# Side-chain changes in a minibinder against a BON domain-containing protein

This site on a BON domain-containing protein from Planctomycetota posed a problem of mixed chemistry: a binder had to cover exposed aromatic side chains while accommodating the charged and polar groups beside them. All structures and outcomes were computed rather than measured, so each binding effect is a prediction.

Target sequence: MEAVLAPPRRELIDEVHGALRRSPYVSGHEMTVEASEGVVRLSGAVRSFFHKQMAQELIRRVDGVQRIENCLQVQW

Starting 69-residue binder: GPEWAKHLTPEIAEILLRMAKKALRKLAGEEEEEEEGYEVEIEEGEPEAVRREAEMMIKISTNYLARNA

Each round changed the parent sequence, meaning the best binder found up to that point.

## Round 1: Met19Ile

Met19, in the binder's second helix, rested against target Gln53 and Glu57. Given Met19Ile, the binder was predicted to bind about as well as before. Ile19 kept Gln53 and exchanged Glu57 for target Phe49, possibly an even trade. The parent sequence was retained.

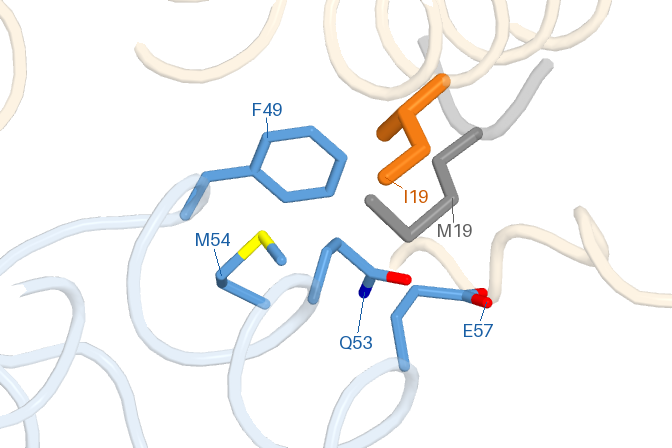
Met19Ile near target Phe49, Gln53, Met54 and Glu57, with the old side chain gray, the new one orange and target residues blue. Each close-up shows one of several predicted models, with close polar atoms joined by dashes; only those that persist from model to model count as bonds in the text.

## Round 2: Trp4Leu/Met19Arg

Trp4, in the binder's first helix, contacted target Phe50, while Met19 lay against target Gln53 and Glu57. In the Trp4Leu/Met19Arg variant, predicted recognition was poorer than in the parent sequence. No reliable binding geometry emerged. Reduced aromatic cover or a partly buried charge could have been responsible.

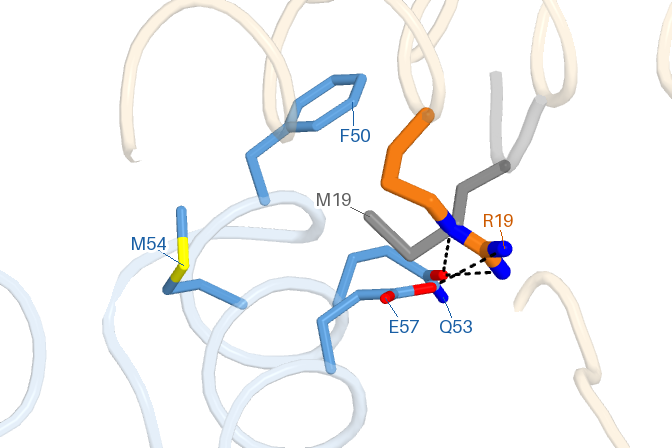
Met19Arg near target Phe50, Gln53, Met54 and Glu57.

## Round 3: Ile12Leu/Leu16Asp/Glu39Tyr

In the binder's second helix, Ile12 touched target Tyr25 and Leu16 touched target Phe50 and Met54. Glu39, in its strand, grazed target Gln53, Gln56 and Ile68. The prediction for these three changes was a probable loss in affinity. The variant could not be placed with confidence. A carboxylate facing nonpolar residues was a plausible cause, although Leu16Asp was not isolated.

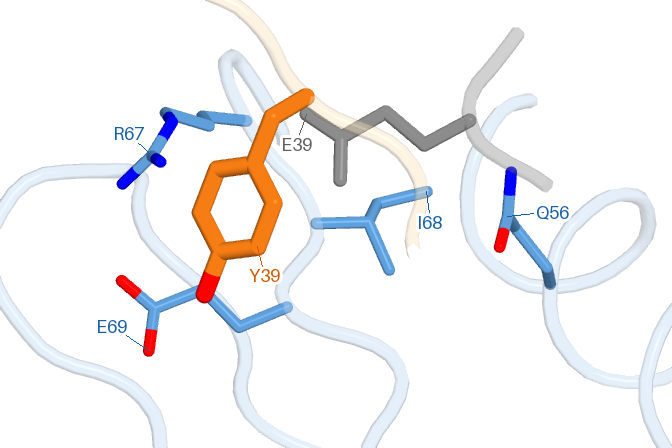
Glu39Tyr, with the variant laid onto the earlier pose, near target Gln56, Arg67, Ile68 and Glu69.

## Round 4: Glu39Arg

Binder Glu39 had only marginal contact with target Gln53, Gln56 and Ile68. With arginine there, the binder was expected to bind much as before, and the change was dropped. Arg39 formed a backbone hydrogen bond with target Gln56, a benefit perhaps offset by the like charge of target Arg67 and reduced packing on target Phe50.

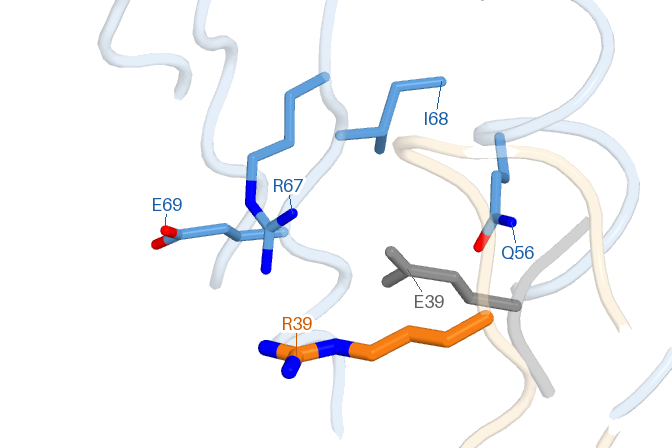
Glu39Arg near target Gln56, Arg67, Ile68 and Glu69.

## Round 5: Leu16Thr/Tyr38Pro

Binder Leu16 covered target Phe50 and Met54, while loop residue Tyr38 lay against target Glu57 and Arg60, hydrogen-bonding to the latter. In the Leu16Thr/Tyr38Pro variant, predicted recognition improved, and it became the parent sequence.

Thr16 kept the Phe50 contact, and binder Ile15 and Met19 took over target Met54. Pro38 kept both packing partners without the hydrogen bond. The smaller threonine may have let the helix settle, or proline may have stiffened the loop, but their effects were not separated.

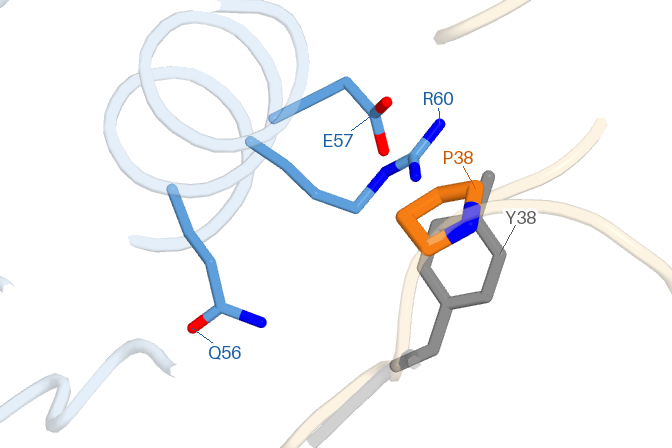
Tyr38Pro near target Gln56, Glu57 and Arg60.

## Round 6: Trp4Asp/Ile15Phe

Binder Trp4 touched target Phe50, and Ile15 touched target Met54 and Glu57. The models pointed to a large loss in affinity for Trp4Asp/Ile15Phe. They gave no dependable pose, and both a charge beside Phe50 and crowding near Met54 were possible reasons.

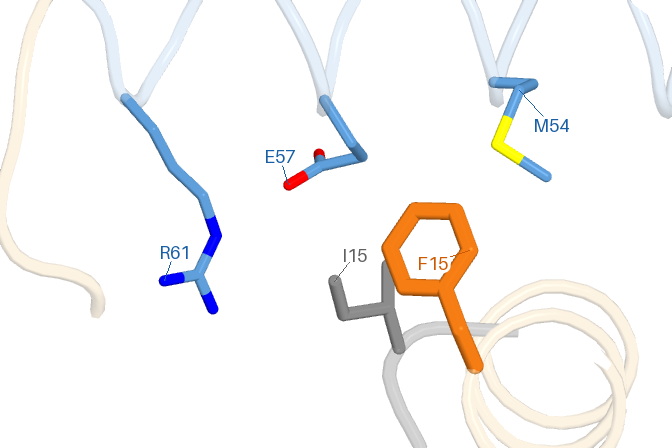
Ile15Phe near target Met54, Glu57 and Arg61.

## Round 7: Leu8Pro

Leu8, in the loop between the binder's first two helices, only brushed target Tyr25. Given Leu8Pro, the binder was predicted to bind far worse, and its placement became uncertain. So light a contact did not explain the loss. Proline may instead have distorted the turn that positioned both helices.

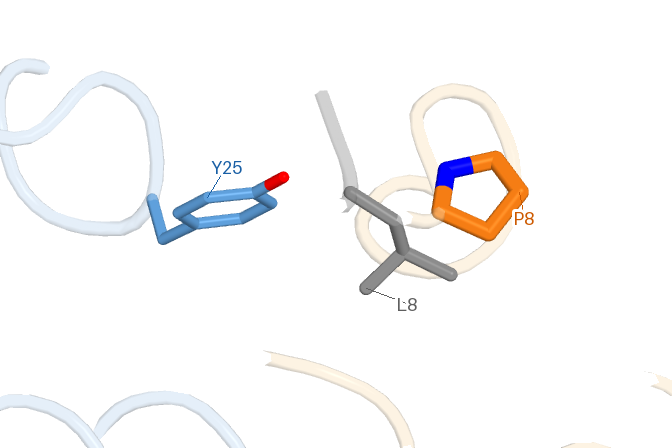
Leu8Pro near target Tyr25.

## Round 8: Ile15Phe

Binder Ile15, seated against target Met54 and Glu57, was next changed alone. In the Ile15Phe variant, computed recognition was poorer than in the parent sequence. Phe15 additionally reached target Gln53, but binder Met19 lost target Met54, and binder Glu53 lost its hydrogen bond to the target Phe50 backbone. The ring apparently disturbed other contacts. The larger loss in round 6 suggested that Trp4Asp had added its own cost.

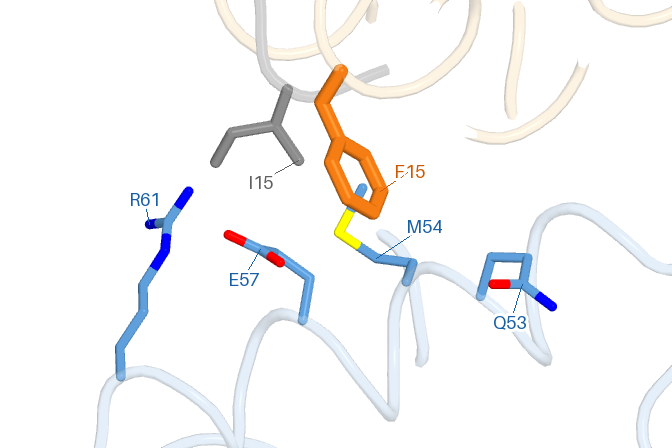
Ile15Phe near target Gln53, Met54, Glu57 and Arg61.

## Round 9: Thr16Phe/Gly37Glu/Pro38Tyr

Binder Thr16 contacted target Phe50, Gly37 skimmed target Arg60, and Pro38 met target Glu57 and Arg60. The prediction for changing all three was a steep fall in affinity. No trustworthy pose was found. Added bulk at position 16 or an altered loop shape could have contributed.

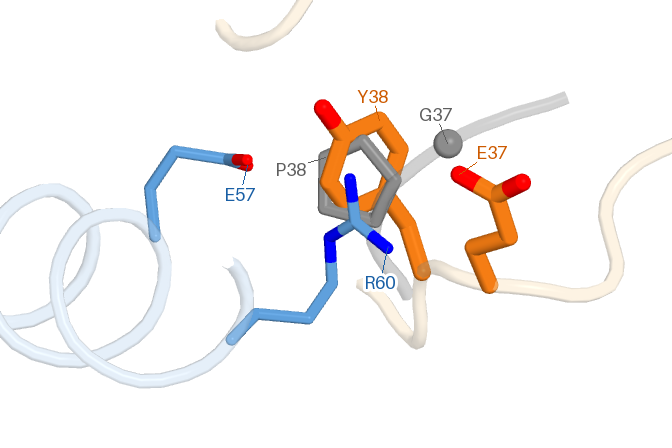
Pro38Tyr and Gly37Glu, with the variant laid onto the earlier pose, near target Glu57 and Arg60.

## Round 10: Glu11Gln/Thr16Phe

In the binder's second helix, Glu11 formed a salt bridge with target Arg61, and Thr16 touched target Phe50. With Glu11Gln/Thr16Phe, the binder was expected to bind much worse, and its position was unresolved. A second large loss involving Phe16 suggested limited room there, although removal of the Glu11 charge could also have mattered.

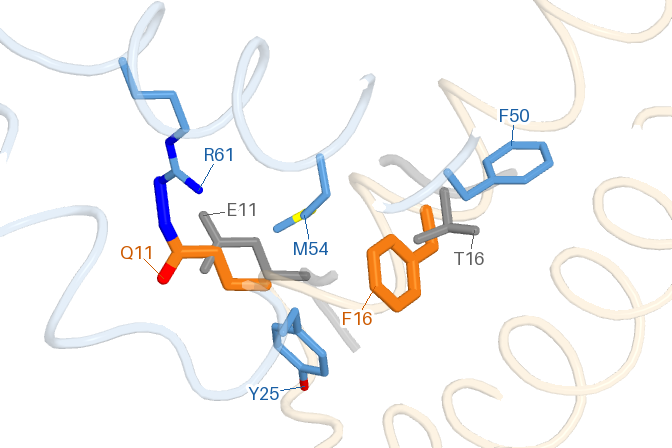
Thr16Phe and Glu11Gln near target Tyr25, Phe50, Met54 and Arg61.

## Round 11: Gly37Glu

Binder Gly37 made only glancing contact with target Arg60. In the Gly37Glu variant, predicted recognition roughly equalled that of the parent sequence, which was kept. Glu37 found no stable partner, and contacts elsewhere were both gained and lost. This tolerance pointed to the other two changes as the likelier causes in round 9.

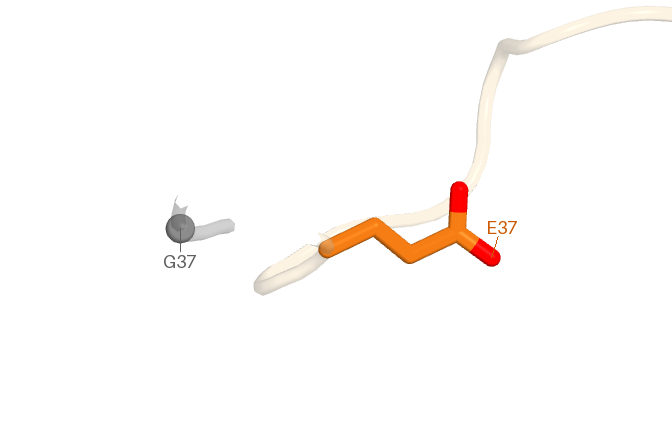
Gly37Glu, with the old binder laid onto the new pose and no target residue close enough to draw.

## Round 12: Met19Trp

Binder Met19 now spanned target Gln53, Met54 and Glu57. The models indicated a probable loss in affinity for Met19Trp. Trp19 retained only Gln53, while binder Ile15 lost target Met54 and binder Thr16 lost target Phe50. The rigid indole seemed to fit this surface less well than flexible methionine.

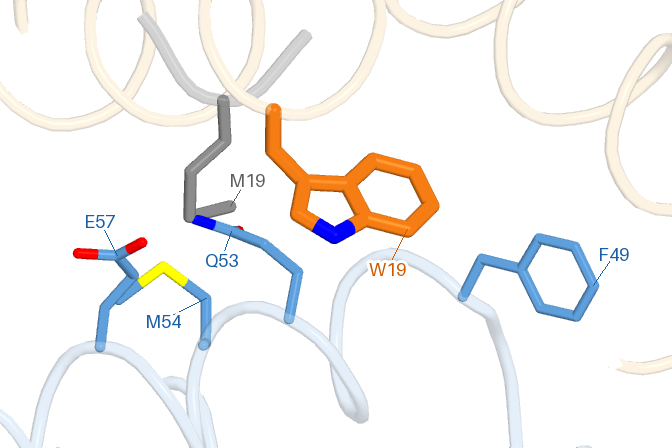
Met19Trp near target Phe49, Gln53, Met54 and Glu57.

## Round 13: Thr9Phe/Val40Thr/Glu53Leu

Binder loop residue Thr9 grazed target Tyr25, and strand residue Val40 grazed target Gln53 and Gln56. Glu53, in the binder's third helix, hydrogen-bonded to target Ser48 and the backbone of Phe49 and Phe50. Given all three changes, the binder was predicted to bind far worse, with no reliable pose. Leucine's side chain cannot accept hydrogen bonds, which made Glu53Leu a plausible but unproven cause.

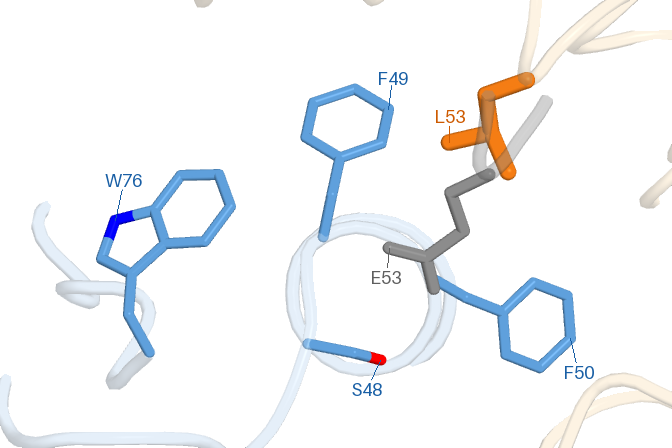
Glu53Leu near target Ser48, Phe49, Phe50 and Trp76.

## Round 14: Trp4Phe/His7Phe/Pro38Tyr

Binder Trp4 touched target Phe50, and Pro38 touched target Glu57 and Arg60. His7, in the binder's first helix, lay on target Pro24 and Tyr25, with a backbone hydrogen bond to Tyr25. In the triple variant, predicted recognition was far poorer than in the parent sequence.

The binder shifted: Phe4 moved to target Tyr25, Phe7 lacked the hydrogen bond, and Tyr38 scarcely reached target Glu57. Added contacts elsewhere apparently did not compensate, and no single change could be blamed.

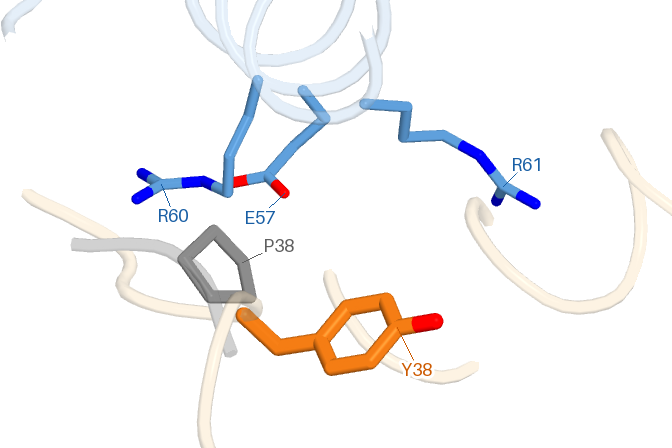
Pro38Tyr near target Glu57, Arg60 and Arg61.

## Round 15: Glu41Thr

Glu41, in the binder's strand, lightly touched target Phe49, Gln53 and Asn70. The prediction for Glu41Thr was a large gain in affinity, and this variant replaced the round 5 design as the parent sequence.

Thr41 had no persistent target contact, and the only addition was binder Glu46 against target Trp76, so the contacts did not readily explain the gain. Threonine favors β-strands and may have helped to organize this segment.

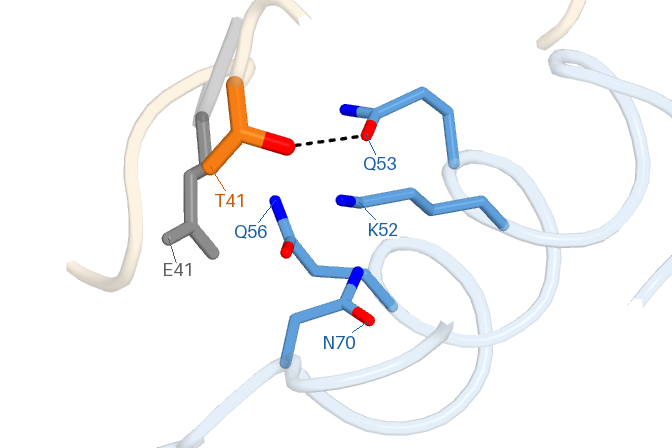
Glu41Thr near target Lys52, Gln53, Gln56 and Asn70.

## Round 16: Gly1Ser/Glu31Pro/Ala49Arg

Binder loop residues Gly1 and Glu31 had no lasting target contacts, while Ala49, in the third helix, touched target Trp76. With all three changes, the binder was expected to bind better, and they were carried forward.

Arg49 kept the Trp76 contact, Ser1 and Pro31 remained unengaged, and binder Arg18 gained a salt bridge with target Glu57. Arginine can stack on an indole and proline can restrain a loop, but no individual contribution was established.

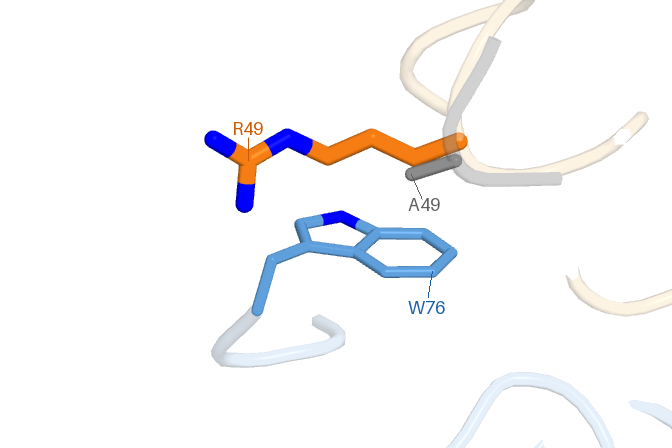
Ala49Arg near target Trp76.

## Round 17: Met19Ile

Binder Met19 by now contacted target Phe50, Gln53, Met54 and Glu57. In the Met19Ile variant, predicted recognition was poorer than in the parent sequence. Ile19 kept only Gln53 and Met54, and binder Glu39 lost a backbone hydrogen bond with target Gln66. A change tolerated in round 1 had become costly, probably because this interface made fuller use of methionine's reach.

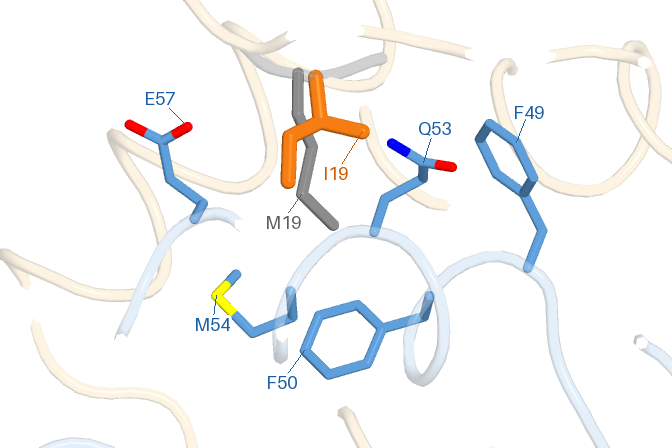
Met19Ile near target Phe49, Phe50, Gln53, Met54 and Glu57.

## The final design and what the target favors

The best design came from round 16 and carried Gly1Ser/Leu16Thr/Glu31Pro/Tyr38Pro/Glu41Thr/Ala49Arg. It was predicted to bind far better than the starting binder, with a confidently modelled interface.

Final sequence: SPEWAKHLTPEIAEITLRMAKKALRKLAGEPEEEEEGPEVTIEEGEPERVRREAEMMIKISTNYLARNA

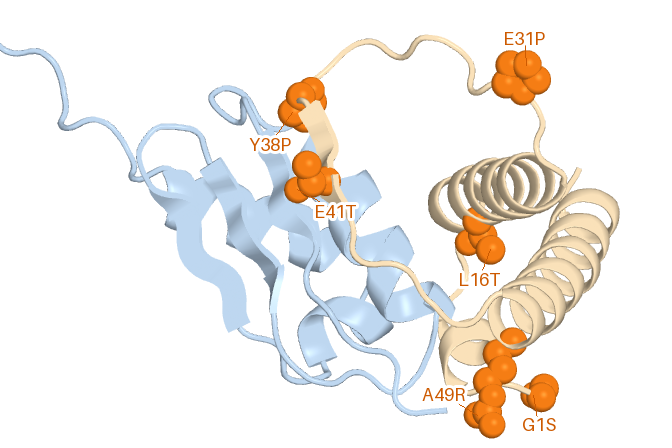
The final complex, with the target pale blue, the binder pale orange and side chains that differ from the start as orange spheres.

The predictions favored closely fitted cover over target Tyr25, Phe49, Phe50 and Met54. On the binder, this meant retaining Trp4 and His7, an aliphatic residue at 15 and flexible methionine at 19, probably with a compact residue at 16. Binder Glu53 supplied hydrogen-bond acceptors for the backbone of target Phe49 and Phe50, and binder Glu46, Arg49 and Val50 lay against target Trp76. Binder Arg18 and Lys22 matched the charge of target Glu57.

The models also favored proline at binder position 38, introduced together with Thr16, and a strand-forming threonine at 41. In the final complex, binder Glu39, Thr41 and Glu43 paired backbone to backbone with target Gln66, Ile68 and Asn70, suggesting that side chains here should support an extended conformation.

The predictions argued against proline at binder position 8, large rings at 15 or 19, and isoleucine at 19 in the final interface. Less certainly, because the changes came in combinations, they disfavored aspartate at 4 or 16, phenylalanine at 16, and loss of the carboxylate at 53.